The target was a bacterial DUF5615 domain-containing protein.

Target sequence: MRWLLDQGVPRSASALLKDWSEDAIHVGDIGMAAASDRAIIEHAILEDRIIVTLDADFHSLIATSGAAGPTVIRIREEGLKGDAVAELVLRIARRFPVDLEAGCLATYSNGKVRLRGLPLG

Starting minibinder sequence: HLSVRERIRVLRAILRFLLRQIRAVLPMREFPLDSTDGSVYSPMFRVLARIYLALLRELDALEREAAQ

Co-folded model of the target and the binder:
């Protein structure tokens, strides 16, 4: 799996994922720190990356678009540092590898992951 | 006689088709992250996922061969 970390995610999370042999980039690493959510989605589709974000905007855009991807993981936890985010991403990926590859919206909160298969509708 | 690259292209097409079938049977549910309980997945999901993972391993091997 290949990762694209949104601006709200600590850069240290992408660095740790790379140290753990994951193909992860942060939007700041590719000059997209100020890019629109739509541009980030288009990049993720082109590069076959899963988006990791802290906010609801990607879920809303993809849910209303009829698209079958990209997969988005939304982490609904406050105060997580980059190491906690990186570890959580790997735990989710190891638990749901087929679901994430098939195309879904995933939301982590309070020890649980909610999955919604794409496209919605 | 298919080349390694042609076999990769065909296998990727098969994997994309399998992923579309798997998406149709994904549960819309919450899962405890630490639970390994697979009973929430349908028998169809489990069969398709097993096939997908086996073919993905074959694709990985072909891609290594093509990279030599």

All structures and binding effects described here were predicted by computation, and none was measured in the laboratory.

The binder replacement Y41I was far inferior to the starting design by the score. Y41, in a binder loop, had rested against target D99 and formed a hydrogen bond with it, whereas the variant could not be placed reliably on the target. Isoleucine is shorter and has no side-chain donor, so losing that bond was a plausible cause.

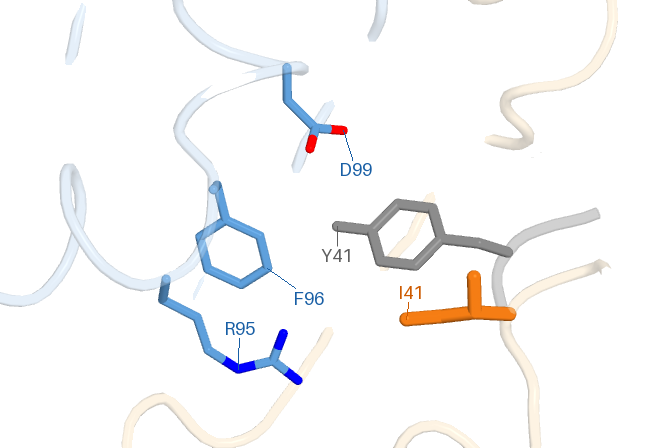
Y41I is shown near target R95, F96 and D99, with the old side chain in gray, the new one in orange and target residues in blue. In every panel, a dashed line is a polar contact in that particular model; the discussion ignores those that don't recur across predictions.

L26Y scored as inferior to the starting design. The binder's loop residue L26 had lain against target D99 and G117, and no dependable complex was predicted with tyrosine. The aromatic ring may have been awkward to accommodate so close to the target backbone.

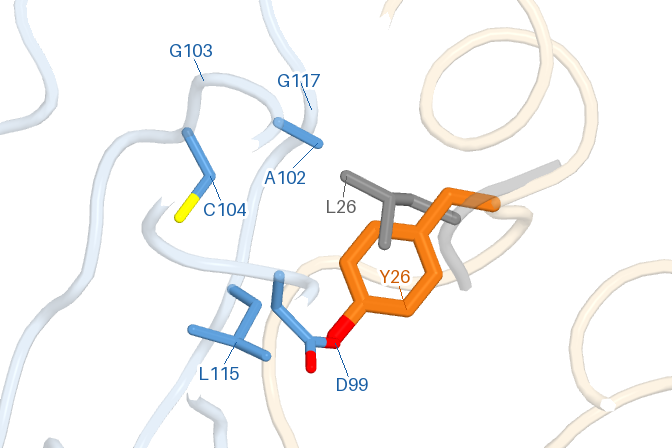
L26Y is shown near target D99, A102 and G117, with the variant laid onto the earlier design's pose.

With R23L, the design was far inferior by the score. From the binder's first helix, R23 had touched target A102 and hydrogen-bonded to the backbone of target A102 and L118. The variant's binding mode was uncertain, probably because a leucine side chain cannot donate hydrogen bonds to backbone carbonyls.

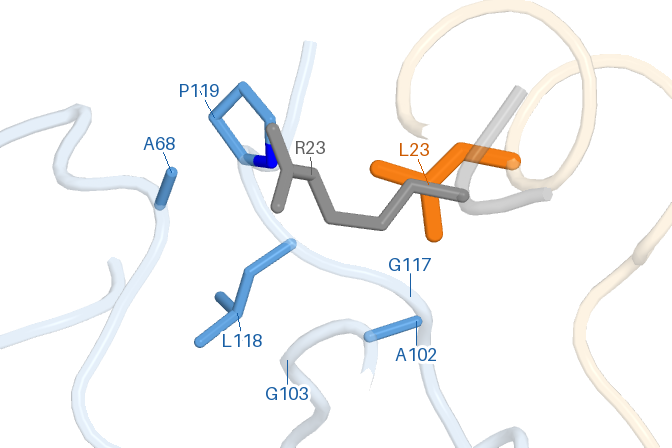
R23L is shown beside target A68, A102, G103 and L118.

E30R gave a variant inferior to the starting design. E30, on the binder's strand, had packed against target R114, and arginine left the complex poorly defined. Repulsion between the neighboring positive charges was a likely explanation.

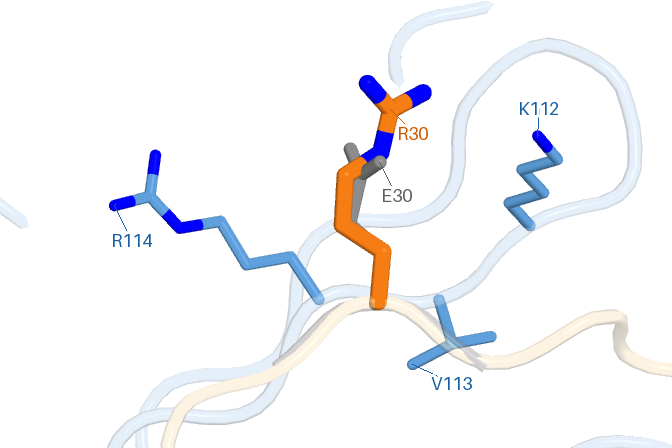
E30R is shown with target K112, V113 and R114.

A49V was inferior by the score. A49, in the binder's second helix, had sat against target V98, and the variant had no reliable placement. The helix may have approached the target too closely here to admit a branched side chain.

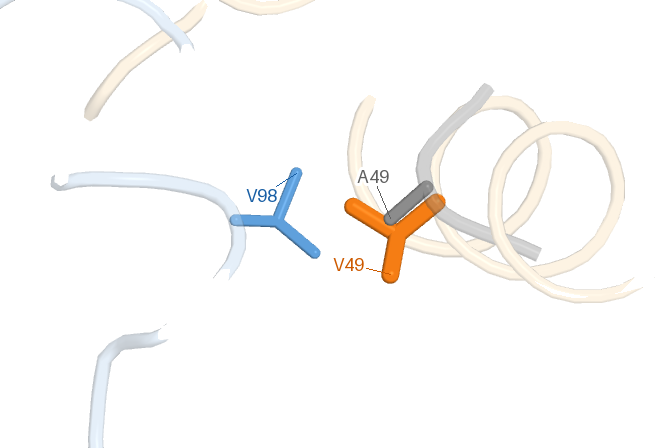
A49V is shown opposite target V98.

For L26S, the score was inferior to that of the starting design. Serine removed most of the nonpolar side chain that had met target D99 and G117. Lost packing may have mattered in this sequence context, although the predicted complex was too uncertain to show it.

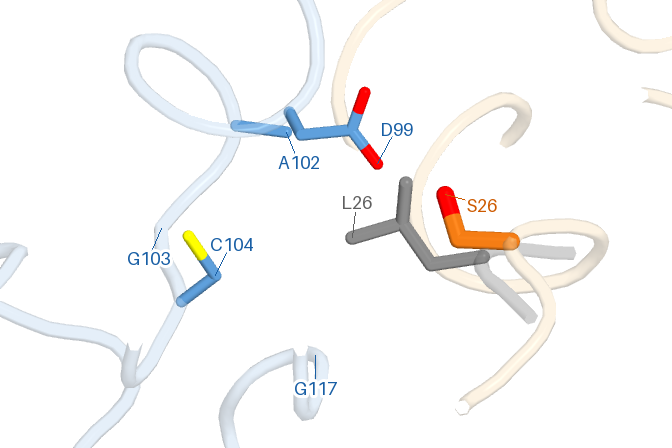
L26S is shown near target D99, A102 and G117.

M28L ranked as inferior, leaving the starting design as the running best. The binder's loop residue M28 had leaned on target R116, and no trustworthy arrangement emerged with leucine. Flexible, unbranched methionine may have followed the arginine side chain more easily.

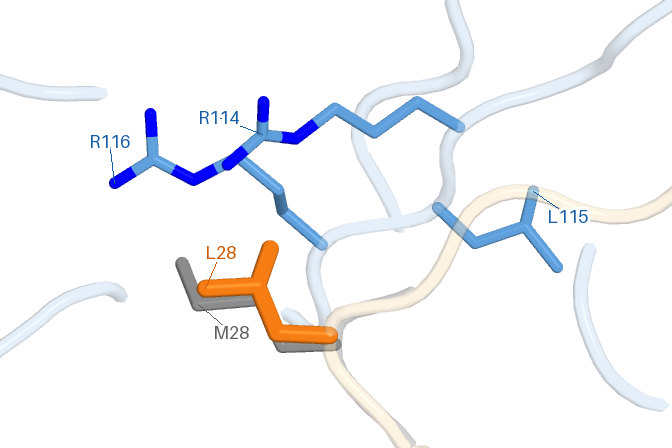
M28L is shown alongside target R114, L115 and R116.

L56K was superior by the score and became the running best. Neither leucine nor lysine at this position in the binder's second helix made a persistent contact with the target, so the contacts did not explain the gain.

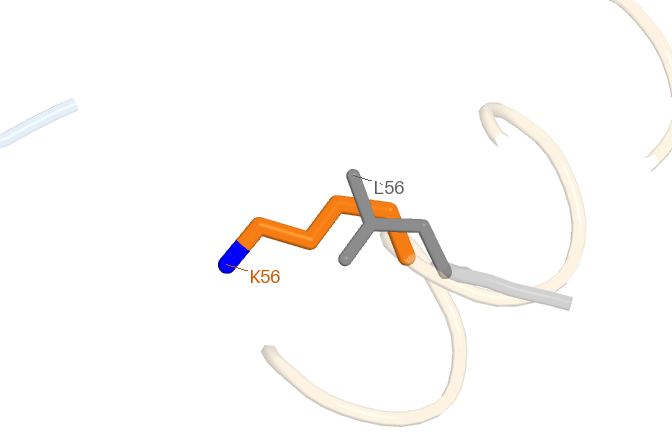
L56K is shown with no target residue close enough to be drawn.

F31V, added to L56K, scored as superior and was carried forward. On the binder's strand, F31 had packed against target F96 and L115 while pairing with the backbone of target V113. Valine kept the F96 contact and the backbone bond but no longer reached L115. Binder R29 now packed against target L115 and formed a salt bridge with target D99, suggesting that the smaller side chain had made room for it. Valine's preference for strands may also have helped.

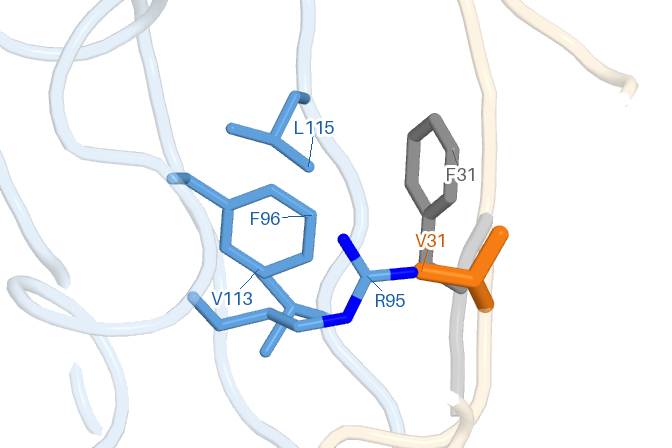
F31V is shown among target R95, F96, V113 and L115.

The L26Y/E30D variant was far inferior to the running best by the score. Binder Y26 retained the contacts with target D99 and G117, added one with R116 and hydrogen-bonded to D99. Binder E30 had touched target K112 and R114, whereas the shorter D30 met only R114, forming a salt bridge. Elsewhere, binder R29 lost its packing against target L115, and binder D37 lost its backbone hydrogen bond to target R95. These losses may have outweighed the new polar contacts. L26Y had already been unfavorable alone, but the share due to E30D was not isolated.

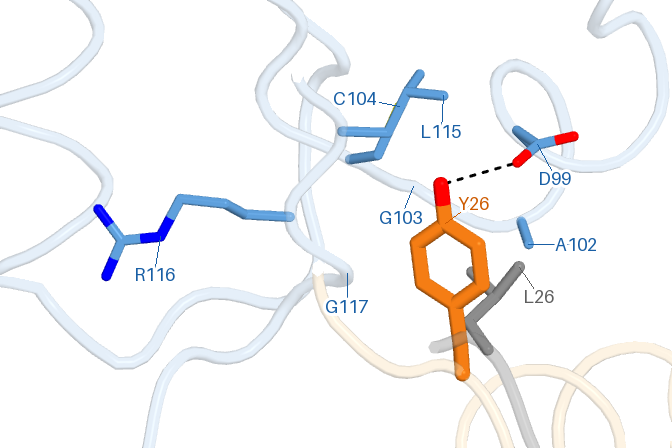
L26Y is shown with target D99, R116 and G117.

L19R/L26S was far superior by the score, and both replacements entered the running best. In the binder's first helix, R19 touched target E101 and A102 as leucine had, bringing a positive charge near E101 without a predicted salt bridge. Binder S26 exchanged leucine's packing against target D99 and G117 for a hydrogen bond between its own backbone and that of G117. Nearby, binder R23 gained packing against target G103 and L118 and recovered the bond to the L118 backbone seen in the starting design. Binder R29 and E30 lost packing against target L115 and R114, respectively, and binder D37 lost its bond to target R95.

A small residue at position 26 may have let the loop and adjacent helix settle closer to the target backbone. However, L26S alone had been inferior in the starting design, so any benefit apparently depended on L19R, the previously retained replacements or both. Neither member of the pair could be credited separately.

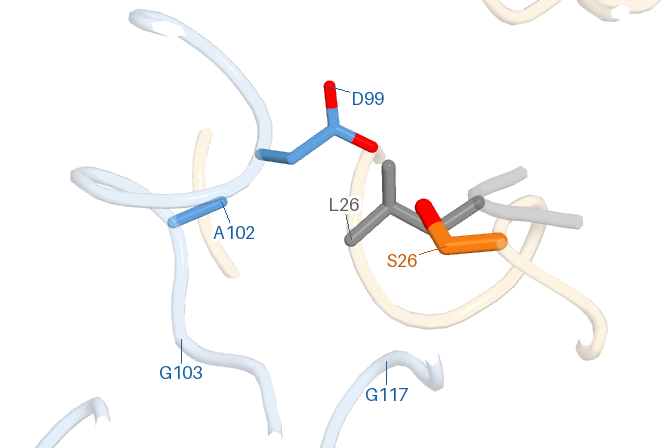
L26S is shown beside target D99, A102, G103 and G117.

D37W produced a score far inferior to that of the running best. Both aspartate and tryptophan in this binder loop only grazed target R95. Binder E30 regained packing against target R114, but binder S26 lost its backbone bond with target G117, and binder R23 lost a contact with target A68. The local contacts did not account for so large a drop. A bulky ring with little to bury itself against may have disturbed the loop.

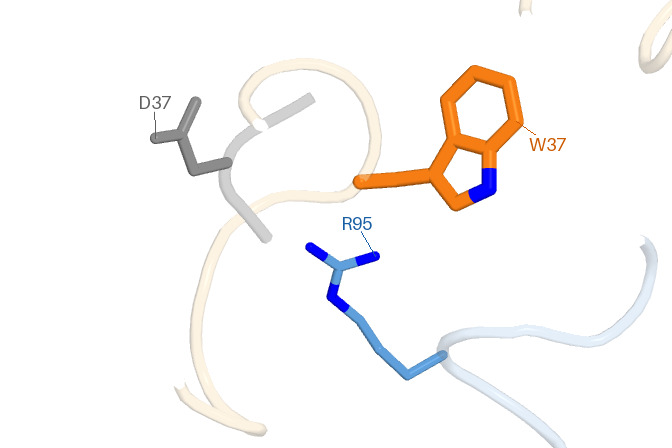
D37W is shown near target R95, with the old binder laid onto the new pose.

E30L/L33A was far inferior by the score. Binder L30 touched target K112 and R114 but could not form the salt bridge that E30 made with R114 in the running best. The binder's loop residue L33 had nestled among target R91, I92, R95, Y108 and V113, whereas alanine kept only the Y108 contact and the backbone bond with target G111. Binder D37 regained its bond to target R95, while binder R23 lost target A68 and binder S26 lost its bond with target G117. Emptying the leucine's pocket and removing the charge pair were both plausible causes, and this variant did not separate them.

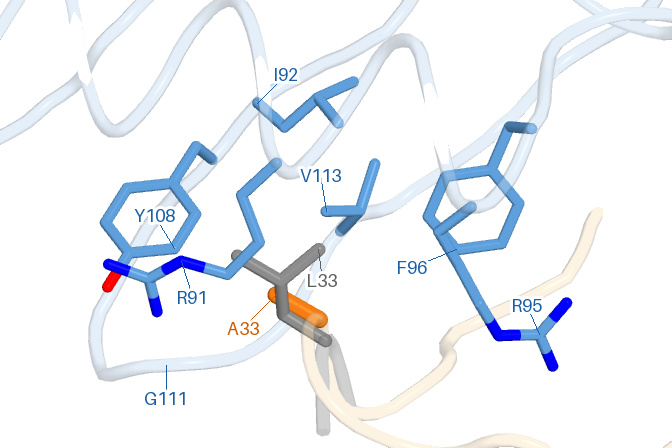
L33A is shown among target R91, I92, R95, Y108 and V113.

Y41W/L53Q ranked as superior by the score and became the running best. Like tyrosine, binder W41 hydrogen-bonded to target D99, but its larger ring packed against target R95 and F96 instead of D99. In the binder's second helix, Q53 touched target V98 as leucine had, and the backbone bond from binder D37 to target R95 returned. Together with the Y41I result, this suggested that position 41 suited an aromatic hydrogen-bond donor, although the gain could not be assigned to either replacement alone.

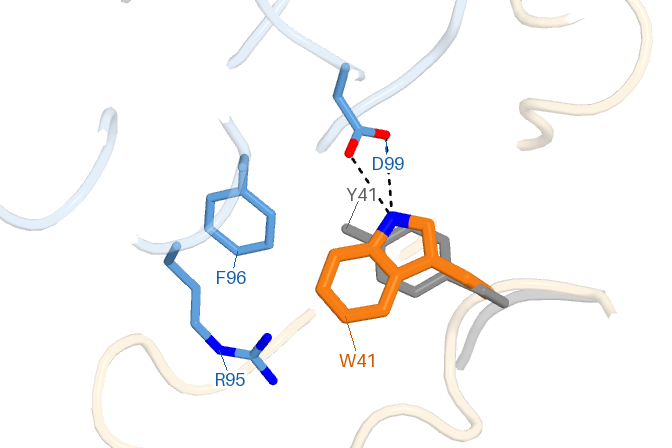
Y41W is shown with target R95, F96 and D99.

With S35P, the score was far inferior to that of the running best. The binder's loop residue S35 had made a backbone hydrogen bond to target R95, and the proline variant had no well-defined position on the target. Proline restricts the backbone and lacks an amide hydrogen, so it probably disrupted the loop shape that supported this bond.

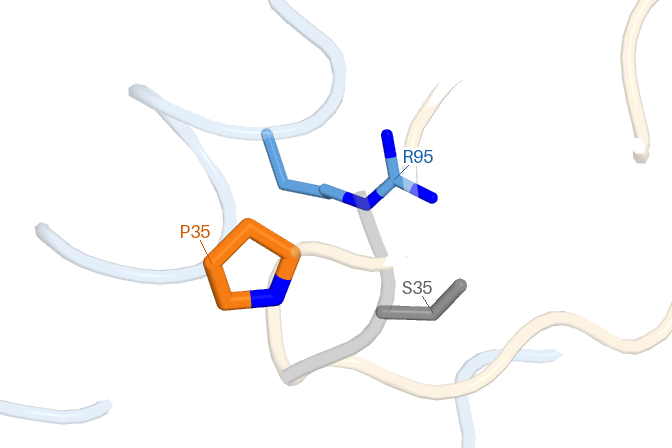
S35P is shown next to target R95.

R23Y was far inferior by the score. Binder R23 had packed against target A68, A102, G103 and L118 and hydrogen-bonded to the backbone of A102 and L118. Tyrosine, like leucine before it, yielded no convincing complex. Both results suggested that this site depended on arginine's reach and its ability to donate several hydrogen bonds at once.

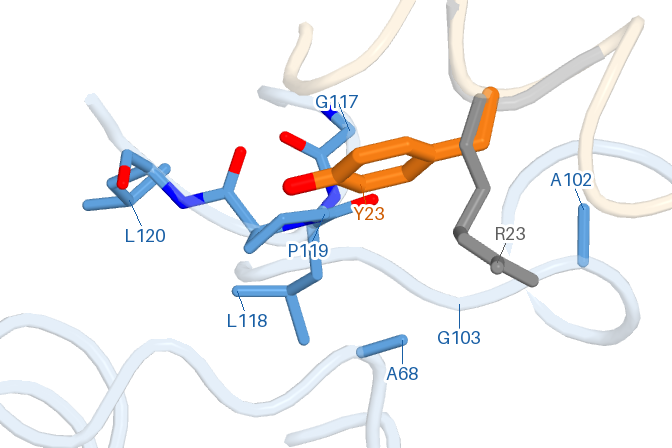
R23Y is shown near target A68, A102, G103 and L118, with the variant laid onto the earlier design's pose.

The best design overall carried L19R/L26S/F31V/Y41W/L53Q/L56K. It was far superior to the starting design by the score, and its interface was predicted with confidence.

Final sequence: HLSVRERIRVLRAILRFLRRQIRAVSPMREVPLDSTDGSVWSPMFRVLARIYQALKRELDALEREAAQ

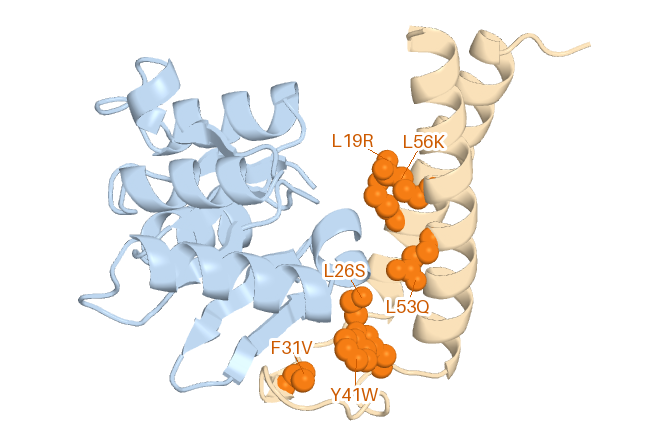
The whole final complex is shown with the target in pale blue, the binder in pale orange and the side chains that differ from the start as orange spheres.

Taken together, the predictions favored a binder that paired its backbone with the target's, through binder S26, R29, V31 and L33 opposite target G117, L115, V113 and G111, respectively. Along this stretch of the binder, they preferred compact valine to phenylalanine at 31, with R29 reaching target D99. They also preferred methionine at 28 against target R116 and glutamate at 30 beside the basic target residues K112 and R114. Leucine at binder position 33 filled the pocket around target I92 and Y108, although it was only replaced as part of a pair.

Elsewhere on the binder, the predictions favored arginine at 23 to engage the backbone of target A102 and L118, an aromatic donor at 41 for target D99, and small alanine at 49, which joined binder I22, F45 and Q53 around target V98. Serine at 26 was favored only alongside R19 in a binder already carrying V31 and K56, and W41 and Q53 were likewise supported as a pair. Lysine at 56 helped without a steady target contact. The predictions disfavored leucine or tyrosine at 23, tyrosine at 26, leucine at 28, arginine at 30, proline at 35, tryptophan at 37, isoleucine at 41 and valine at 49.